# Designing an antibody Fv against a DjlA domain protein

The target is Co-chaperone DjlA N-terminal domain-containing protein.

Target sequence: MNTRSENSILIKLYYLTASADGRISENEKIFFKAMCEHEEISEDEVESTLPLLMSREEDEVMNECIKDLKTRSKKFQIEAVAWMATIANSDGFMAQEEWQLIYRLYNKEFSLDLSELLLIQKKHMKYCLKFKSMHAA

Starting binder, with its heavy chain (HC) and light chain (LC) each numbered sequentially: VH: EVQLVESGGGLVQPGGSLRLSCAASGFTIYNDIIHWVRQAPGKGLEWVASIMPSVGKTSYADSVKGRFTISADTSKNTAYLQMNSLRAEDTAVYYCARQYVDRYFSRKGLDYWGQGTLVTVSS VL: DIQMTQSPSSLSASVGDRVTITCRASQSIRNYLAWYQQKPGKAPKLLIYSADSLESGVPSRFSGSRSGTDFTLTISSLQPEDFATYYCQQYRSYPLTFGQGTKVEIK

The predicted pose of the binder on its target:
Amino acid sequence: MNTRSENSILIKLYYLTASADGRISENEKIFFKAMCEHEEISEDEVESTLPLLMSREEDEVMNECIKDLKTRSKKFQIEAVAWMATIANSDGFMAQEEWQLIYRLYNKEFSLDLSELLLIQKKHMKYCLKFKSMHAA
Amino acid sequence: EVQLVESGGGLVQPGGSLRLSCAASGFTIYNDIIHWVRQAPGKGLEWVASIMPSVGKTSYADSVKGRFTISADTSKNTAYLQMNSLRAEDTAVYYCARQYVDRYFSRKGLDYWGQGTLVTVSS
Amino acid sequence: DIQMTQSPSSLSASVGDRVTITCRASQSIRNYLAWYQQKPGKAPKLLIYSADSLESGVPSRFSGSRSGTDFTLTISSLQPEDFATYYCQQYRSYPLTFGQGTKVEIK
């Protein structure tokens, strides 16, 4: 179970990653919902966090998010980046800006084990695809 | 049906004041961004000011900072532009426009515009 | 501040022509780019947002594209009702800025 601070990090990373190329697709939104279900992030937490991000400079939010993420366990760092890679790949491809952000996080900022990251991303992708099929309207 | 209706334009002397209103219907302004955009006669479009009522954030063009104030009254679903210390170069048609923000806070361009209200600043 | 340089400033074309209007940002705006159509005496109308996404109710002959900081609005087969002035606009950062406009006239 995540802390409230950890949930806030995930919501911020979603916003920064999904909007990195200047749009957020419907599949990215569905995958974010799936992540929130899996991580037990409430609608209230989303609604209290996301609107405040629209009022802030993206670089400020990014720097804050990286600083906060550095204080977390390696396990959480890998889970968080795996979620962002999963959400960014929700349409079967990743915009260059999204790919560059994911690379910065796993390689430059946190030196995460790529093999472990990819295994967790595959697990998250399966969860999101199942969630999407069950909630297709 | 989404609609924006501007009012409050008119003729004013330099140094004078006007208050423009943007009455919205068919949506609640609380969750979107409301912009004022002006167009001088025969000229292009110029962004003036914005407000996101849900977080209280306002932004202004440098040409109007300190003279113009954007505000919103969500109980009346109306945005306002208070224009003080008006100058001849403020003469323009003033549009209010909505920028839609979805529940996951992606944004797009200005999807609905009012009809505009003319402000003329002349001696 | 991000400047949007739009070209050409005007053009004349015949019904059925393919029309291309370009807009260059002075720095990266990602896909935070919109195109508007404005007819005389009317408010602007949103055509394209996110560089290439067609607004609901806009005819499919309109399209947008991006290459780096260069953006293009294309009208594949110009119609008489497309006589208007077209503006690009970045919404990446404040201040929001418009291109100077492109007046499209029917020959």

All structures and binding outcomes here are computed predictions, and none has been measured.

## The light chain's first loop and the heavy chain's third

Problem: Is LC N31Y predicted to improve or worsen binding?

Solution: It improves it, and this candidate becomes the parent, the design on which further replacements are made. The starting design has no reliable placement on the target. With the replacement, LC Y31 in CDR-L1 lies against the target loop of D21, G22 and R23, forming a backbone-to-backbone hydrogen bond with D21. The broad ring may help settle the two loops together.

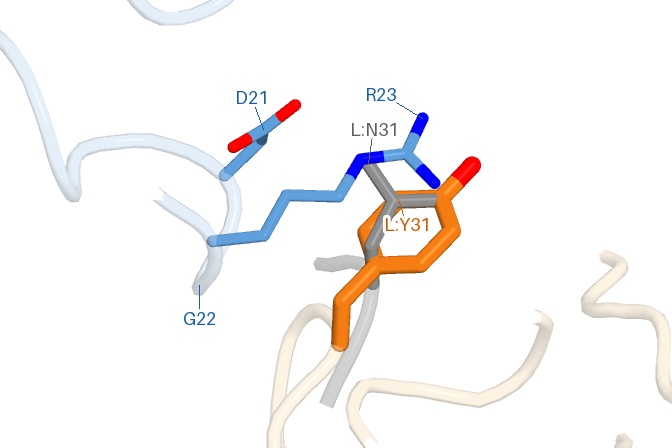
LC N31Y beside target D21, G22 and R23, with the old side chain gray, the new one orange and target residues blue. Each close-up shows one of several predicted models, with close polar atoms joined by dashes; the description keeps to bonds found in a majority of the models.

Problem: Is the HC S106W candidate predicted to bind more strongly?

Solution: No, it appears weaker, and the parent stays. HC S106 in CDR-H3 hydrogen-bonds to target K29, whereas the tryptophan candidate cannot be placed with confidence. The large ring probably needs more room than this site offers.

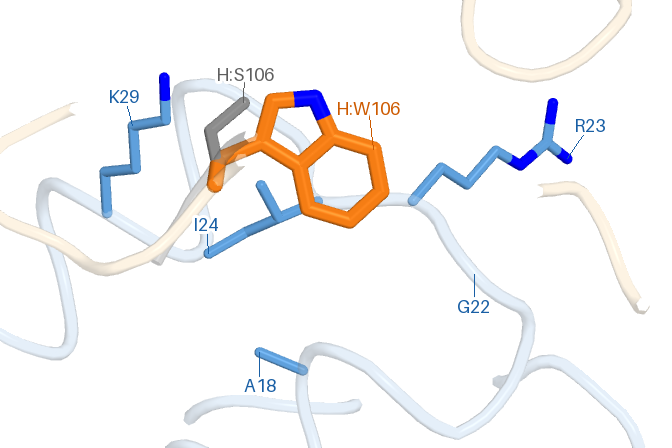
HC S106W with target G22, R23, I24 and K29.

Problem: True or false: HC R103H weakens predicted binding.

Solution: True, so it is dropped. HC R103 in CDR-H3 forms a salt bridge with target E47, and with histidine the whole pose becomes uncertain. Shorter and mostly uncharged, histidine is likely a poor partner for that glutamate.

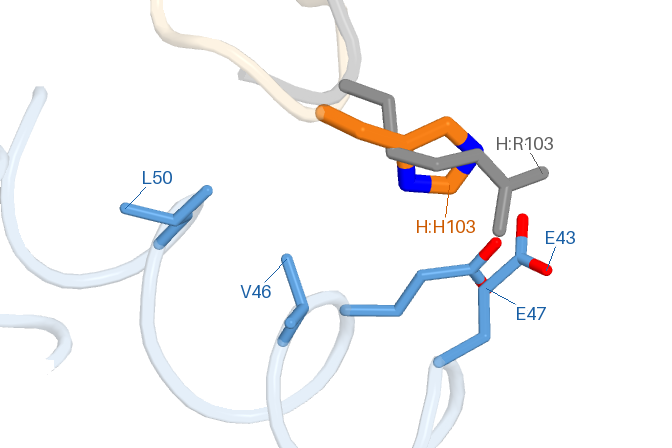
HC R103H with target E43, V46, E47 and L50.

Problem: Is LC R30K a neutral change for predicted binding?

Solution: No, it is beneficial and joins the parent. Both residues hydrogen-bond to the backbone of target A20, rest against D21 and pair with the charge of E58. The differences lie elsewhere: LC R92 gains a salt bridge to target E58, LC Y32 loses its hydrogen bond to that residue, and HC Y104 gains contact with target K33. Lysine may permit a better arrangement of its neighbors while preserving the charge.

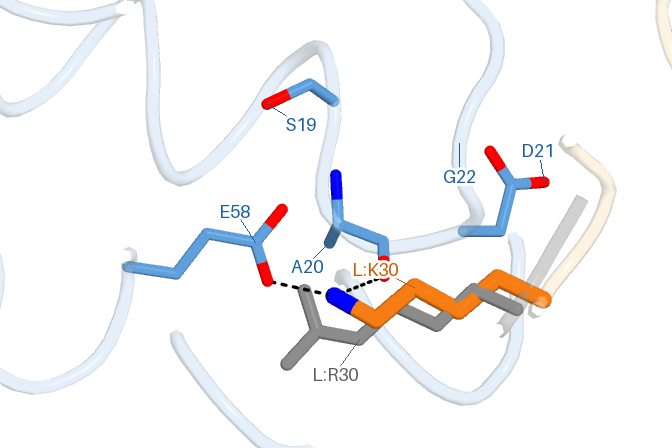
LC R30K with target A20, D21 and E58.

Problem: Does HC F105G improve or worsen modelled binding?

Solution: It improves it greatly and is carried forward. HC F105 in CDR-H3 sits against target Y15, L50, P51 and M54, while glycine only grazes Y15, I24, L50 and M54. Meanwhile, HC S106 trades its hydrogen bond to target K29 for contact with I24, and LC S50 meets target R23. A ring seems a natural match for this hydrophobic patch, but removing it may relieve crowding or let the loop bend more favorably.

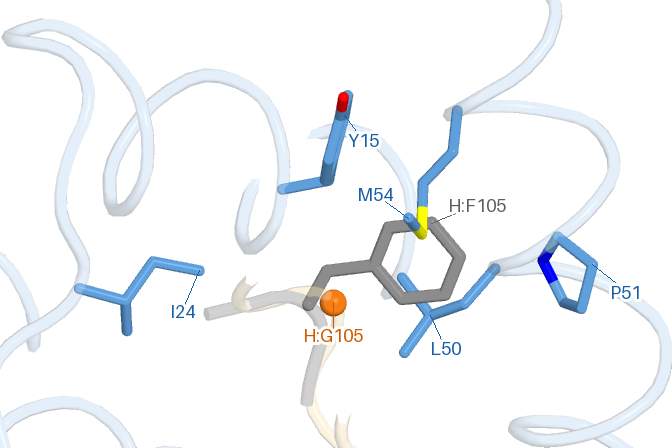
HC F105G with target Y15, I24, L50, P51 and M54.

## The target's D21 loop and the surface around P51

Problem: Is a candidate with both HC S54R and LC Y31E expected to bind more strongly?

Solution: No, it appears weaker, and neither replacement is kept. HC S54 in CDR-H2 only brushes target P51, while arginine reaches E47 for a salt bridge. LC E31 keeps the backbone bond to target D21 and forms a salt bridge with R23, but its packing shifts from D21 and R23 to G22.

Among other shifts, HC K57 loses its hydrogen bond to the backbone of target S55, and HC S106 loses contact with target I24. The new charge pairs apparently fail to compensate, though this candidate alone cannot show which replacement is responsible.

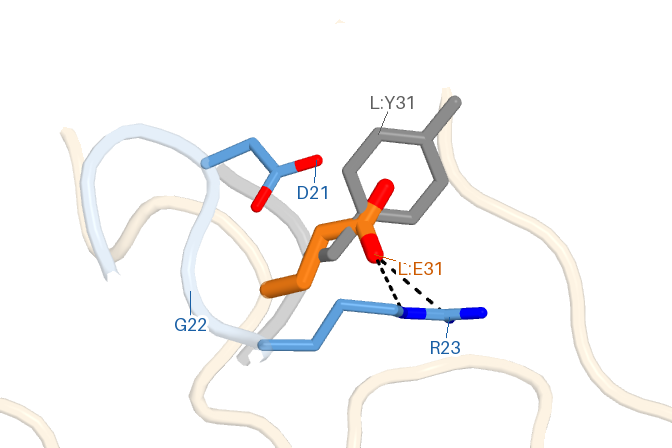
LC Y31E, from the paired replacement, with target D21, G22 and R23.

Problem: True or false: LC Y31E alone makes a weaker predicted binder.

Solution: True, and the parent keeps its tyrosine. Glutamate retains the backbone bond to target D21 and lies against D21 and G22, but neither packs against R23 nor forms a salt bridge with it. The same HC K57 and HC S106 contacts disappear again. This suggests that an aromatic surface suits the target loop better than a complementary charge does.

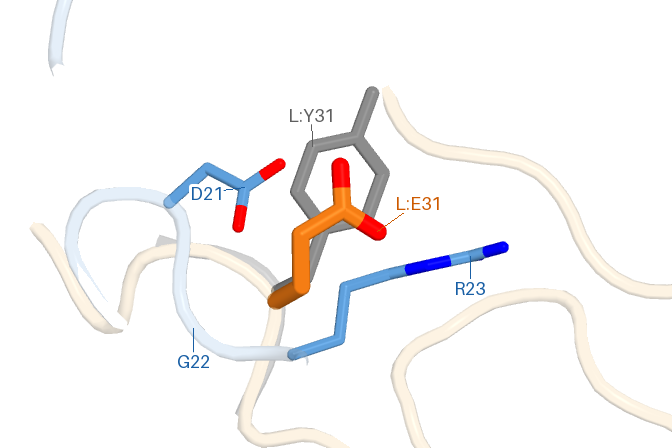
LC Y31E alone, with target D21, G22 and R23.

Problem: Is HC G105W neutral as far as computed binding goes?

Solution: No, it is highly detrimental, so glycine stays. Tryptophan restores the contacts phenylalanine made with target Y15, L50, P51 and M54. Both aromatic residues fare far worse than glycine, supporting the inference that space or backbone freedom matters more here than covering the patch.

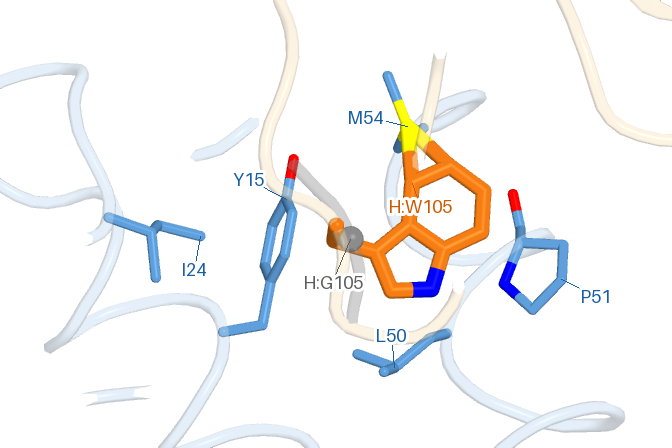
HC G105W with target Y15, I24, L50, P51 and M54.

Problem: Can you tell whether HC S54A improves or worsens predicted binding?

Solution: Neither; it looks neutral, and the parent is unchanged. Serine and alanine both make only glancing contact with target P51, so the hydroxyl seems to contribute little.

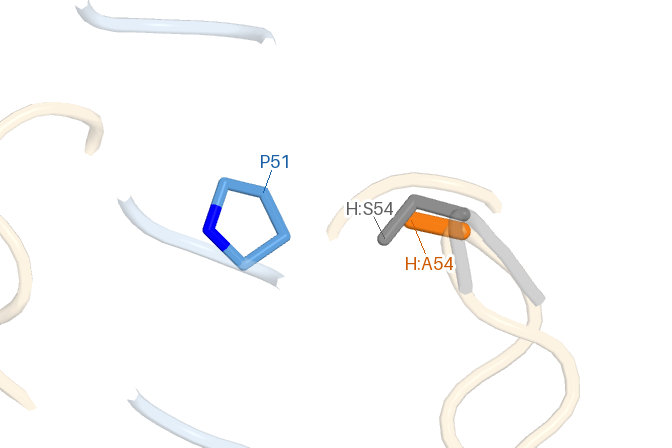
HC S54A with target P51.

## CDR-H3, CDR-L1 and the neighboring loops

Problem: Is the HC S106P candidate predicted to bind more strongly?

Solution: No, it appears far weaker and is discarded. In the parent, HC S106 rests against target I24; with proline, no dependable pose emerges. Proline restricts the backbone and removes its amide hydrogen, which may disrupt the loop beside HC G105. Together with the tryptophan result, this suggests a need for a small, adaptable residue.

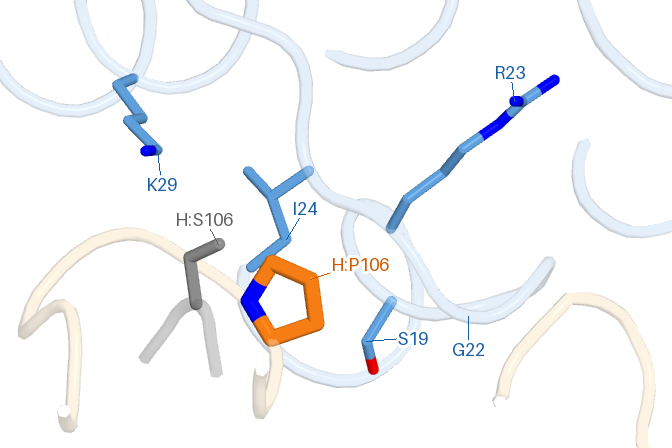
HC S106P, laid onto the parent's pose, with target G22, R23, I24 and K29.

Problem: True or false: LC Y31N together with LC Y32F weakens modelled binding.

Solution: True, and both tyrosines stay. LC N31 hydrogen-bonds to the backbone of target D21 and touches G22, but lacks the ring's packing against D21 and R23. LC F32 meets target G22 just as tyrosine does, while HC S106 loses contact with target I24. Losing the ring at LC 31 is a plausible cause, given the earlier candidates, but the effect of LC Y32F is not isolated.

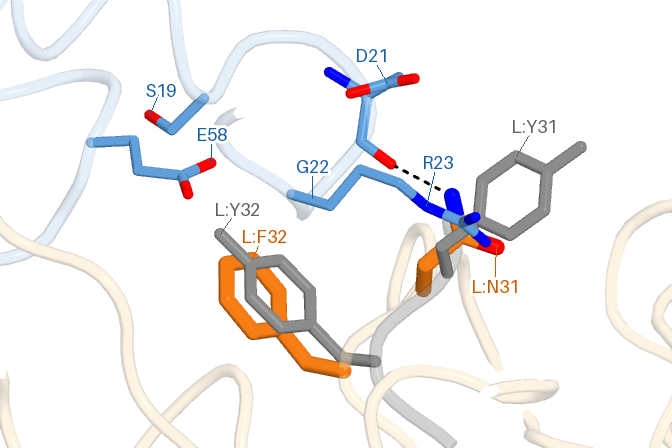
LC Y31N and LC Y32F with target D21, G22, R23 and E58.

Problem: Is the combination of HC Y104F and LC L33F neutral for predicted binding?

Solution: No, it is beneficial, and both replacements enter the parent. Like tyrosine, HC F104 makes a backbone hydrogen bond with target Y14 and nestles against K29, F32 and K33, so these contacts do not need the hydroxyl. LC 33 has no persistent target contact as either residue. The only new contact brings HC R103 near the like charge of target K33, which would ordinarily be unfavorable. The contacts do not explain the gain, and neither replacement can take sole credit.

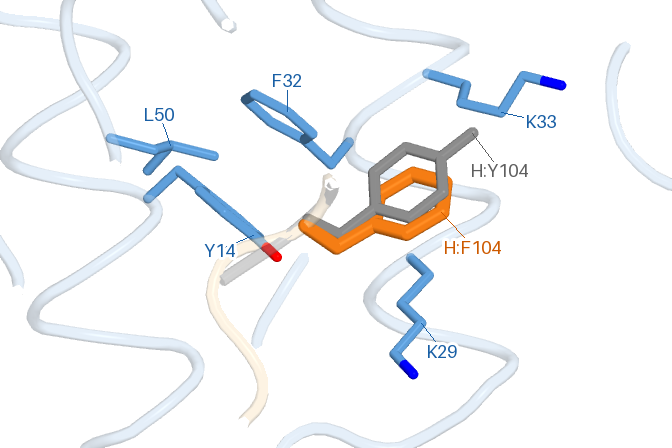
HC Y104F with target Y14, K29, F32 and K33.

Problem: Do HC S54Q and LC Y91F together improve or worsen computed binding?

Solution: Neither; the pair looks neutral and is not adopted. The longer HC Q54 rests against target P51, which serine hardly reaches. LC 91 in CDR-L3 makes no lasting target contact with either ring.

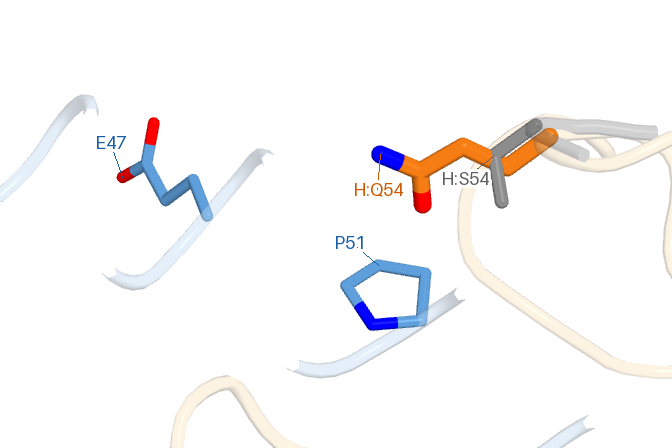
HC S54Q, from the paired replacement, with target E47 and P51.

Problem: Is HC S54Q alone expected to strengthen binding?

Solution: No, it appears comparable, and serine stays. Glutamine again lies against target P51 with no evident benefit. This makes it unlikely that LC Y91F was masking a gain in the paired candidate.

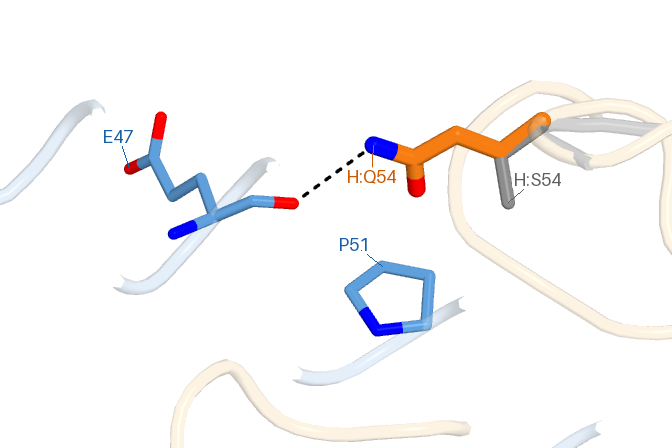
HC S54Q alone, with target E47 and P51.

## The whole interface

The best design carries LC R30K, LC N31Y, LC L33F, HC Y104F and HC F105G. It has a confidently modelled interface and is predicted to bind far better than the starting design.

Its sequence: VH: EVQLVESGGGLVQPGGSLRLSCAASGFTIYNDIIHWVRQAPGKGLEWVASIMPSVGKTSYADSVKGRFTISADTSKNTAYLQMNSLRAEDTAVYYCARQYVDRFGSRKGLDYWGQGTLVTVSS VL: DIQMTQSPSSLSASVGDRVTITCRASQSIKYYFAWYQQKPGKAPKLLIYSADSLESGVPSRFSGSRSGTDFTLTISSLQPEDFATYYCQQYRSYPLTFGQGTKVEIK

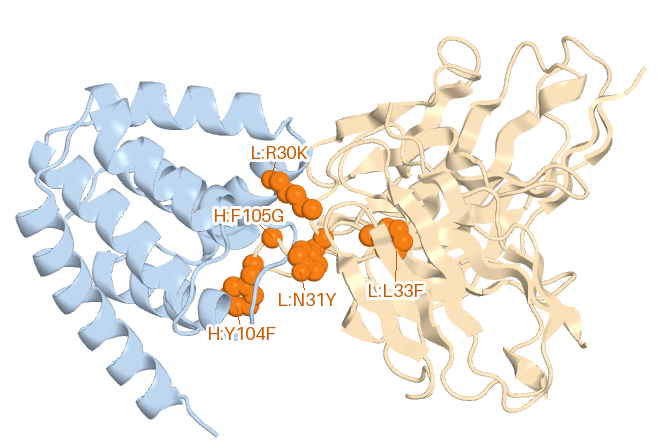
The final complex, with the target pale blue, the binder pale orange and side chains that differ from the start as orange spheres.

Along the target loop from A20 to R23, the predictions favor tyrosine at LC 31 over asparagine or glutamate, and lysine at LC 30 over arginine. Complementary charges surround this contact: LC K30 and LC R92 pair with target E58, and LC D52 with target R23.

In CDR-H3, they favor glycine at HC 105 and serine at HC 106, next to an aromatic HC 104 that lies against target K29, F32 and K33. Phenylalanine there is supported only in combination with LC L33F. HC D102 pairs with target K29, while HC V101 and HC R107 cover target M54.

In CDR-H2, HC M52 and HC V55 supply hydrophobic contact around target P51, and HC K57 bonds to the backbone of target S55. Serine, alanine and glutamine serve about equally at HC 54.

The predictions disfavor aromatic bulk at HC 105, tryptophan or proline at HC 106, and histidine in place of HC R103. Extra packing or an extra salt bridge is not enough by itself: against this target, the largest predicted gain comes from removing a side chain.